A nanobody against ribosomal protein L25

A tyrosine stood on one of the strands of the binding site, offering both an aromatic face and a hydroxyl. The target was 50S ribosomal protein L25 from Micrococcaceae, possibly just one domain of it, and the binder was a 113-residue nanobody.

Target sequence: MSEIKITAEPRTDFGKGYARRIRAVGDIPAVIYGNGKEPKHVTLPGHETTLAVRNKDVVLVIEVDGEQFKTRVQDIQRHPIRPELQHIDLLFVD

Starting nanobody: QVQLVESGGGLVQPGRSLRLSCAASGYTGIFRLMAWYRQAPGKQRELVASIHIRGIPYYADSVKGRFTISRDNGKNTVYLQMNSLKPEDTAVYYCNVNDPSYWGQGTQVTVSS

Predicted starting complex, target first:
């Protein structure tokens, strides 16, 4: 099982249109949830993440605010016509 | 235009139950994560519970075992069943959805003798 480290930014701005602005610069909004932990909302780098998730069994090691979290990809929301990823649901793993 | 409308708040005695509902309108998709927050006077708003579209919940330690969050994806509605209510649960309860983020107006829950 491959592990890929992704440096993410925490999402502190949930205002109207923020997710659209993230995607406009080529990045991907995401949520990390499950395992009894409080959900974390992050921004993932678009190109790097798109390549990494081509392997659906990948373990993404998400670095945010100096901490690292192992995650698995649960769901990917894709644009119905364009190739870019719209949103990713990640599960916390131990 | 997305609107979140909470209902089910009220005044109850300790040990009783309330069920909160929040219906989202004006959105054509299904929200990935829906949540309940609360804010007591003089305190910061805190996450009470959340539930992912796949049905996996999260609960704050202060409500575990007493509160149950659920959702109806077909109606874009989230519920909070609050059992064994305590005076410490007194707060305005807010519905929240994410990606995109919207907030309801809040519903008052008061637990008092």
């Amino acid at each position: 099982m491959s592990e890929i480290k992704i440096t993410a930014e925490p999402r502190t701005d949930f205002g109207k249109g923020y997710a659209r602005r993230i995607r406009a610069v080529g990045d991907i909004p995401a949520v990390i949830y499950g395992n009894g932990k409080e959900p974390k909302h992050v921004t993932l780098p678009g190109h790097e993440t798109t390549l990494a998730v081509r392997n659906k069994d990948v373990v993404l090691v998400i670095e945010v605010d100096g901490e690292q979290f192992k995650t698995r990809v649960q769901d990917i929301q894709r644009h119905p016509i364009r190739p870019e990823l719209q949103h990713i649901d990640l599960l916390f793993v131990d | 235009q997305v609107q979140l409308v909470e209902s089910g708040g009220g005044l109850v005695q300790p040990g009783r139950s309330l069920r909160l509902s929040c219906a989202a309108s004006g959105y054509t998709g299904i929200f990935r994560l829906m949540a309940w927050y609360r804010q007591a006077p003089g305190k910061q708003r805190e996450l009470v519970a959340s539930i992912h579209i796949r049905g996996i919940p999260y609960y704050a330690d202060s409500v575990k075992g007493r509160f149950t969050i659920s959702r109806d994806n077909g109606k874009n509605t989230v519920y909070l069943q609050m059992n064994s209510l305590k005076p410490e649960d007194t707060a305005v309860y807010y519905c929240n959805v994410n990606d995109p983020s919207y907030w309801g107006q809040g519903t008052q829950v008061t637990v008092s003798s």

That tyrosine was the target's Tyr33. Numbering runs sequentially along each chain, without an antibody scheme. Nothing was measured: the structures were computed, and every change in binding is a prediction drawn from them. Each step was made on the best design so far, the template, and compared with it.

After the first step, Arg32His with His52Trp, the binder was predicted to bind far more loosely. Its Arg32, in CDR1, had formed salt bridges with the target's Asp75 and Asp89, while its His52, in CDR2, had hydrogen-bonded to Tyr33 and Asp89. The variant could not be placed reliably. Lost charge and added bulk were both plausible causes, and the step could not separate them.

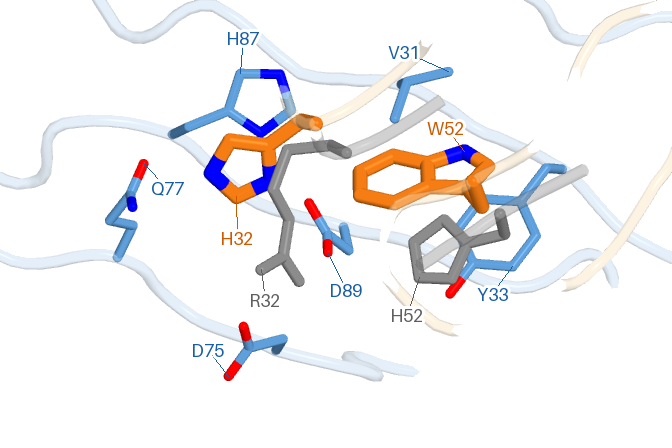
Arg32His and His52Trp near the target's Tyr33, Asp75 and Asp89, with old side chains gray, new ones orange and target residues blue. The close-ups each come from a single predicted structure, whose polar contacts are dashed; a bond that most other predictions lack is treated as absent in the text.

Carrying Arg54Ile, the binder formed a much weaker predicted interaction than the template. This CDR2 arginine had rested against the target's Gln74 and paired with Asp75. No trustworthy complex emerged with isoleucine, whose branched hydrocarbon may have been a poor match for such polar surroundings.

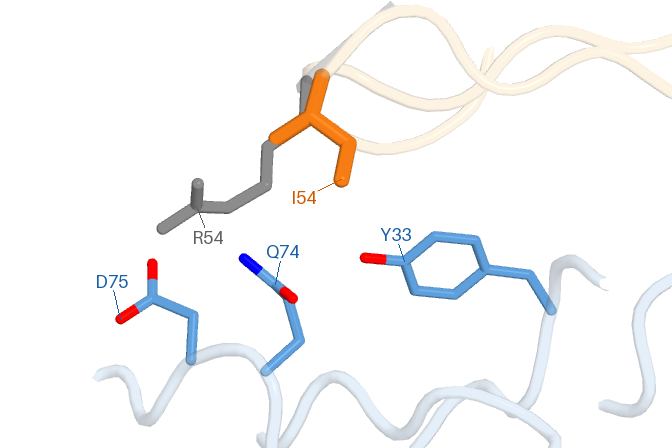
Arg54Ile with the target's Tyr33, Gln74 and Asp75.

Tyr58Leu was computed to be strongly unfavorable. The binder's CDR2 tyrosine had lain along the target loop from Gly36 to Pro39, and with leucine the binding mode became uncertain. A flat ring can cover a stretch of backbone, which the smaller, branched leucine probably could not.

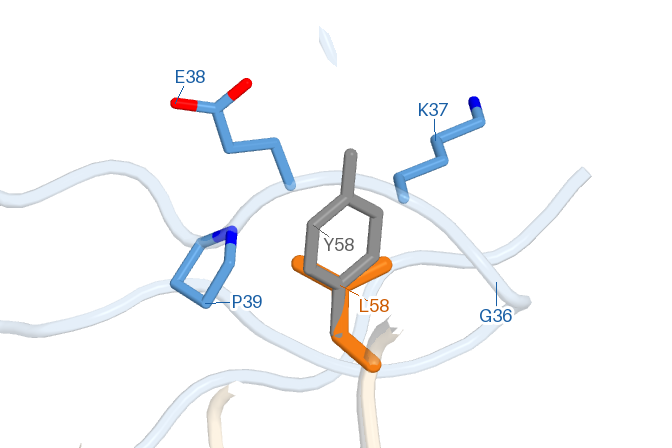
Tyr58Leu, laid onto the template's pose, beside the target's Gly36, Lys37, Glu38 and Pro39.

With His52Trp and Ser101Ile, the binder was expected to attach far less firmly. The pair removed the histidine's hydrogen bonds and enlarged a CDR3 serine that touched the target's Phe14, leaving no dependable model of the complex. Both variants containing Trp52 had now fared badly, although neither tested it alone.

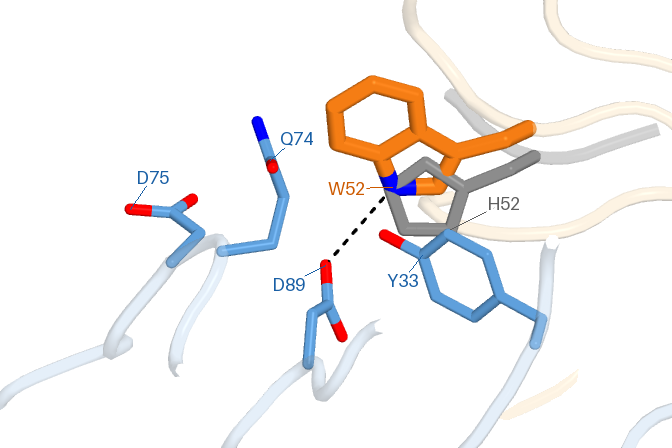
His52Trp with the target's Tyr33, Gln74, Asp75 and Asp89.

After Arg32Thr, predicted binding was much looser. The arginine had lain against the target's Gln77 as well as pairing with Asp75 and Asp89, and the threonine variant found no convincing placement. This single substitution showed that the position mattered in itself, presumably because a short, neutral side chain could not supply the reach or the charge.

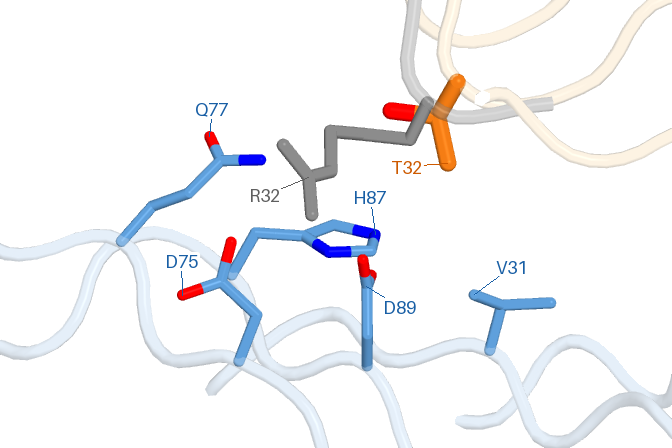
Arg32Thr with the target's Asp75, Gln77, His87 and Asp89.

Arg32Glu also gave a far weaker modelled interaction than the template. Again the complex was too uncertain to read new contacts from, but a carboxylate in the arginine's place would probably have been repelled by the target's Asp75 and Asp89.

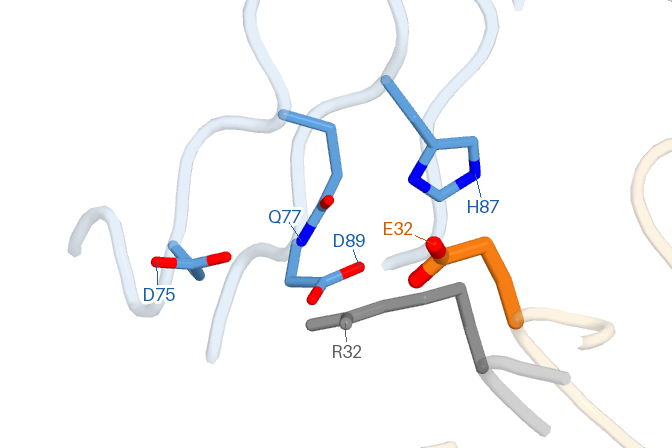
Arg32Glu with the target's Asp75, Gln77, His87 and Asp89.

Ser50Pro was predicted to be highly unfavorable. The binder's serine, at the start of CDR2, had only grazed the target's Pro39, so lost contact hardly explained why the variant could not be docked with confidence. Proline lacks a backbone NH and restricts the chain, and it may have distorted the base of the loop.

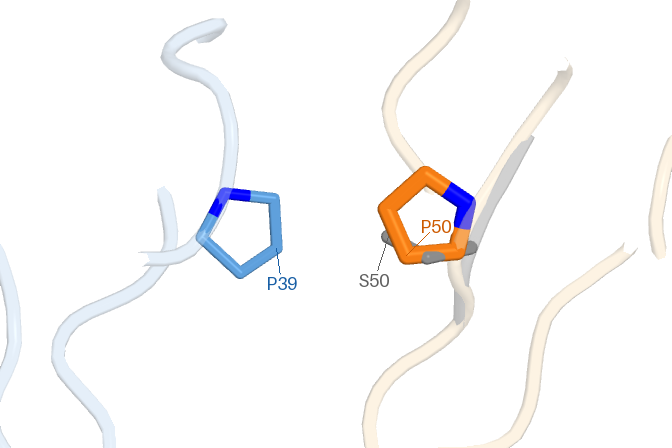
Ser50Pro, laid onto the template's pose, next to the target's Pro39.

Carrying Arg54Asn, the binder was expected to attach more firmly, and this variant became the template. Position 54 gave up the target's Gln74 and Asp75 and hydrogen-bonded to Tyr33 instead, while the binder's Arg32 gained contact with His87. The salt bridge from position 54 was therefore dispensable. Isoleucine had more likely suffered from its shape or its inability to hydrogen-bond than from the missing charge.

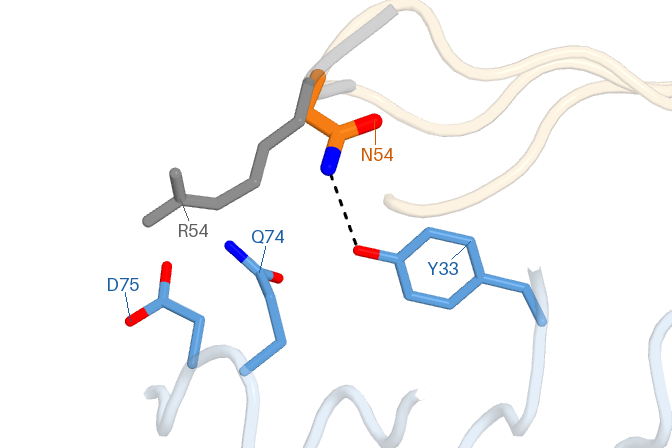
Arg54Asn with the target's Tyr33, Gln74 and Asp75.

After Ser101Asn, the binder was predicted to bind about as before, and the template stayed. In this template the serine both touched the target's Phe14 and hydrogen-bonded to its backbone. Asparagine kept the touch and lost the bond, which suggested that the bond contributed little here.

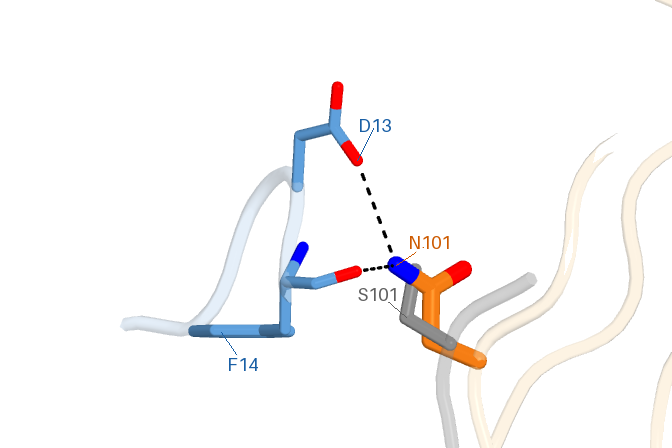
Ser101Asn with the target's Asp13 and Phe14.

Carrying Leu33Phe and Ser101Asn together, the binder formed a much weaker computed interaction than the template. In CDR1, the phenylalanine met the target's Pro39 and His41, as the leucine had, and Asn101 again lacked the hydrogen bond to Phe14. Elsewhere, the binder's Arg32 lost its contact with His87, and its His52 no longer nestled against Asp89. The ring may have nudged its neighbors in this setting, but such modest changes did not fully explain so large a drop.

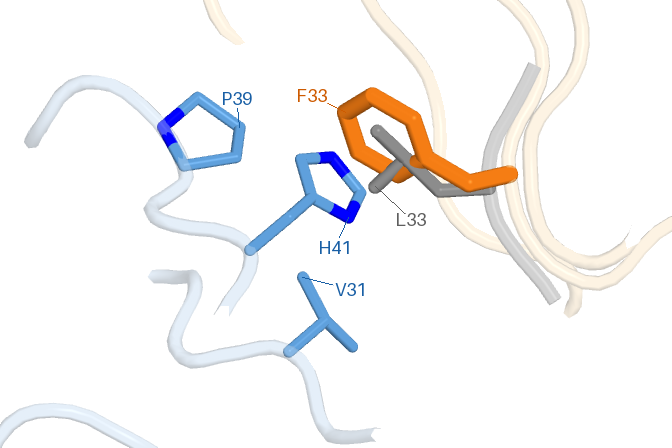
Leu33Phe with the target's Val31, Pro39 and His41.

Ser50Thr with Ile53Arg was favorable in the prediction and gave the next template. Threonine, larger by a methyl group, settled against the target's Pro39, which serine had only brushed. Nearby in CDR2, Ile53 had made no consistent contact, whereas arginine formed a salt bridge with Asp75.

The whole binder shifted as well. Its Arg32 let go of Asp75 and traded its nonpolar contact with Gln77 for hydrogen bonds to Gln77 and His87. Its Pro100 reached the target's Lys16, while its His52 lost some contact with Asp89. The gain could have come from either substitution or from the new seating they produced together.

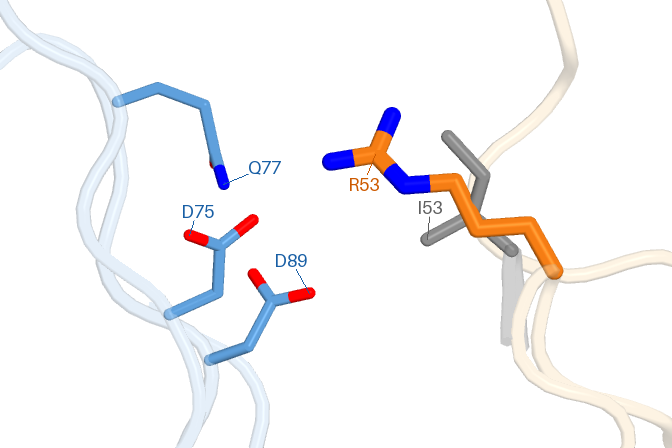
Ile53Arg with the target's Asp75, Gln77 and Asp89.

With Asp99Pro, the binder was expected to attach much less firmly. This CDR3 aspartate had formed a salt bridge with the target's Arg11, and proline merely leaned against Arg11 and Tyr18. The binder's Arg53 also lost Asp75, and its Pro100 lost Lys16. Besides removing the charge, a second consecutive proline probably reshaped the loop.

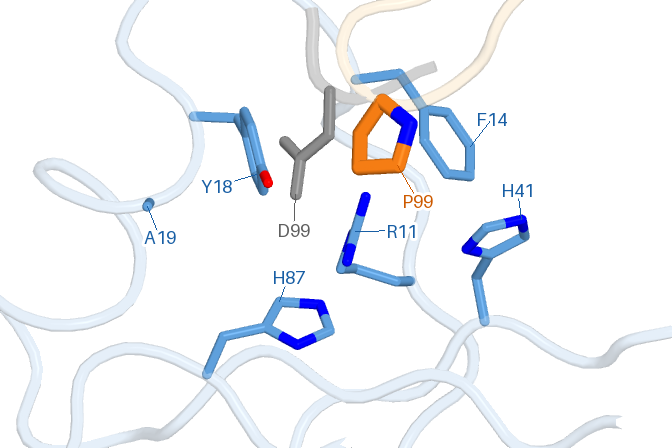
Asp99Pro with the target's Arg11, Phe14 and Tyr18.

After Asp99Asn, the binder was predicted to bind more loosely, though the drop was smaller than with proline. Asparagine hydrogen-bonded to the target's Tyr18 in place of the bridge to Arg11, and the binder's Tyr102 picked up Lys16. Since asparagine is nearly the same shape as aspartate, the comparison pointed to the negative charge as the valuable feature.

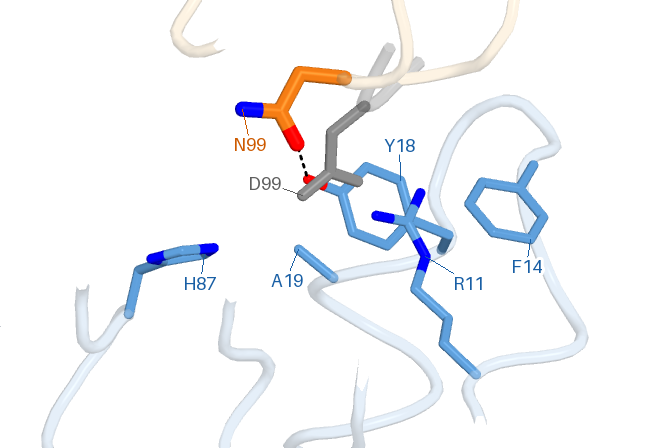
Asp99Asn with the target's Arg11, Phe14 and Tyr18.

Carrying Arg32Gln, the binder had a far weaker modelled interaction than the template. Glutamine kept the hydrogen bond to the target's Gln77 and still touched His87, but lost the hydrogen bond to His87 and the salt bridge to Asp89. The binder's Arg53 and Asn98 also came away from Asp75 and Phe14, respectively. Polarity alone was evidently insufficient, and the long, charged arginine may have steadied the wider interface.

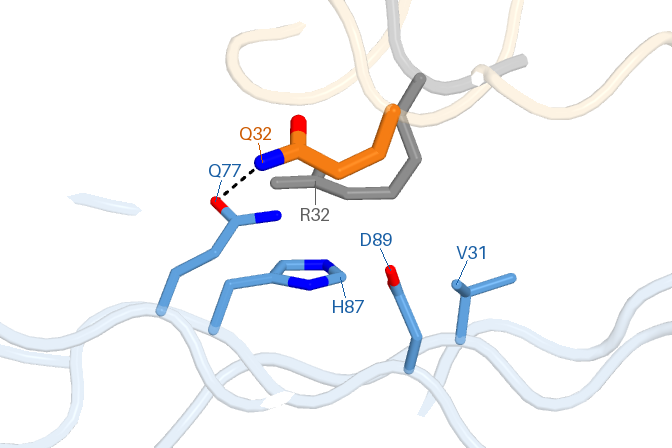
Arg32Gln with the target's Gln77, His87 and Asp89.

Leu33Ala with Asn54Gln was computed to be very unfavorable. The binder's leucine had rested on the target's Pro39, and its asparagine had lain against Tyr33 and hydrogen-bonded to it. The variant yielded no reliable binding mode. Alanine could have left a cavity and glutamine could have overshot the tyrosine, but their effects were not separable.

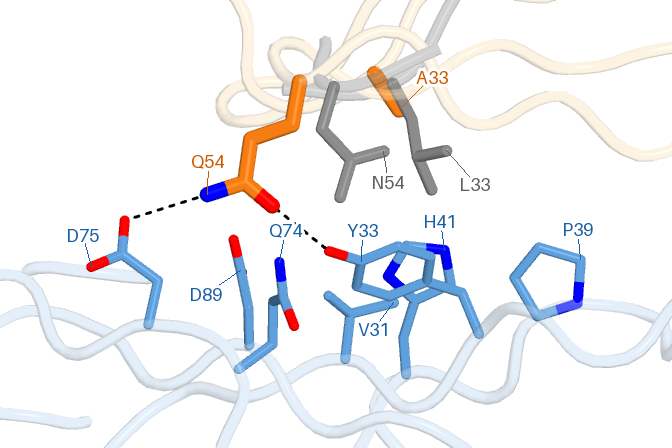
Leu33Ala and Asn54Gln with the target's Val31, Tyr33, Pro39 and His41.

Carrying Leu33Phe alone, the binder was expected to attach more firmly, and the substitution was kept. Where leucine had reached only the target's Pro39, the ring now met Val31, Tyr33, Pro39 and His41, and the binder's Asp99 gained contact with Phe14. The larger side chain seemed to fill this largely hydrophobic patch better. Its earlier poor showing had come alongside Asn101 and before Thr50 and Arg53 shifted the binder, so either difference might account for the reversal.

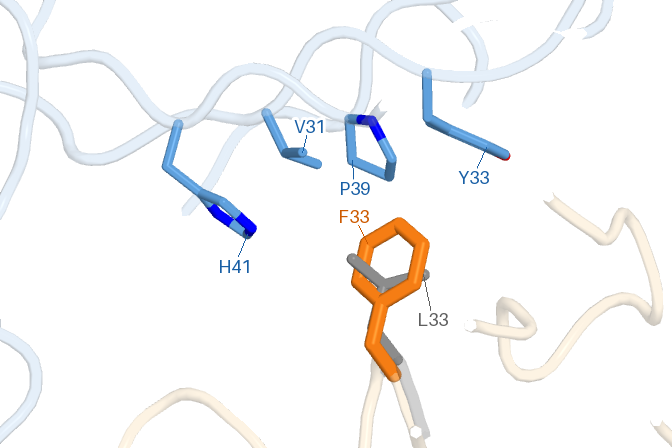
Leu33Phe with the target's Val31, Tyr33, Pro39 and His41.

That variant was the best overall, carrying Leu33Phe, Ser50Thr, Ile53Arg and Arg54Asn. Its interface was modelled with confidence, and its predicted binding was far stronger than that of the starting nanobody.

Final nanobody: QVQLVESGGGLVQPGRSLRLSCAASGYTGIFRFMAWYRQAPGKQRELVATIHRNGIPYYADSVKGRFTISRDNGKNTVYLQMNSLKPEDTAVYYCNVNDPSYWGQGTQVTVSS

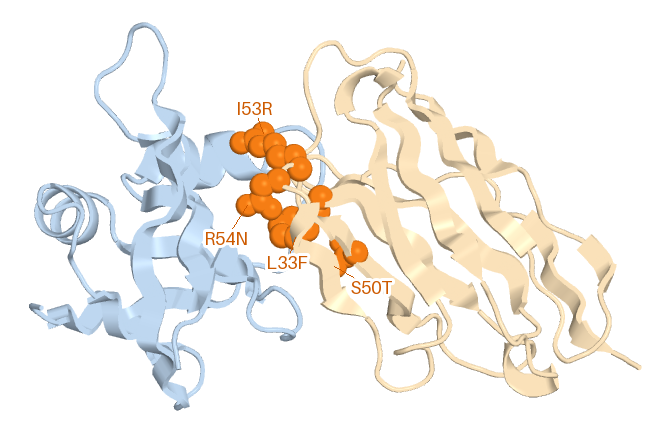
The final complex, with the target pale blue, the binder pale orange and side chains that differ from the start as orange spheres.

For this target, the predictions favored charged anchors around an aromatic center. The binder did best with arginine at 32, facing the target's Asp89, Gln77 and His87, and aspartate at 99, facing Arg11. The target's Tyr33 was best served by a small polar asparagine at binder position 54, with His52 alongside bonding to Asp89. Phenylalanine at 33 covered the patch from Val31 to His41, though it helped only in the later setting, and tyrosine at 58 covered the loop from Gly36 to Pro39. Thr50 and Arg53 were favored as a pair, although the bridge from Arg53 to Asp75 was not among the final model's contacts. Position 101, against the target's Phe14, accepted serine or, on the template where it was tested alone, asparagine.

The predictions argued against neutral or acidic residues at binder position 32, loss of the charge at 99, isoleucine at 54, leucine at 58 and proline at 50 or 99. Trp52, Ile101, Ala33 and Gln54 appeared only in poorly faring pairs, so each remained suspect without having been judged alone.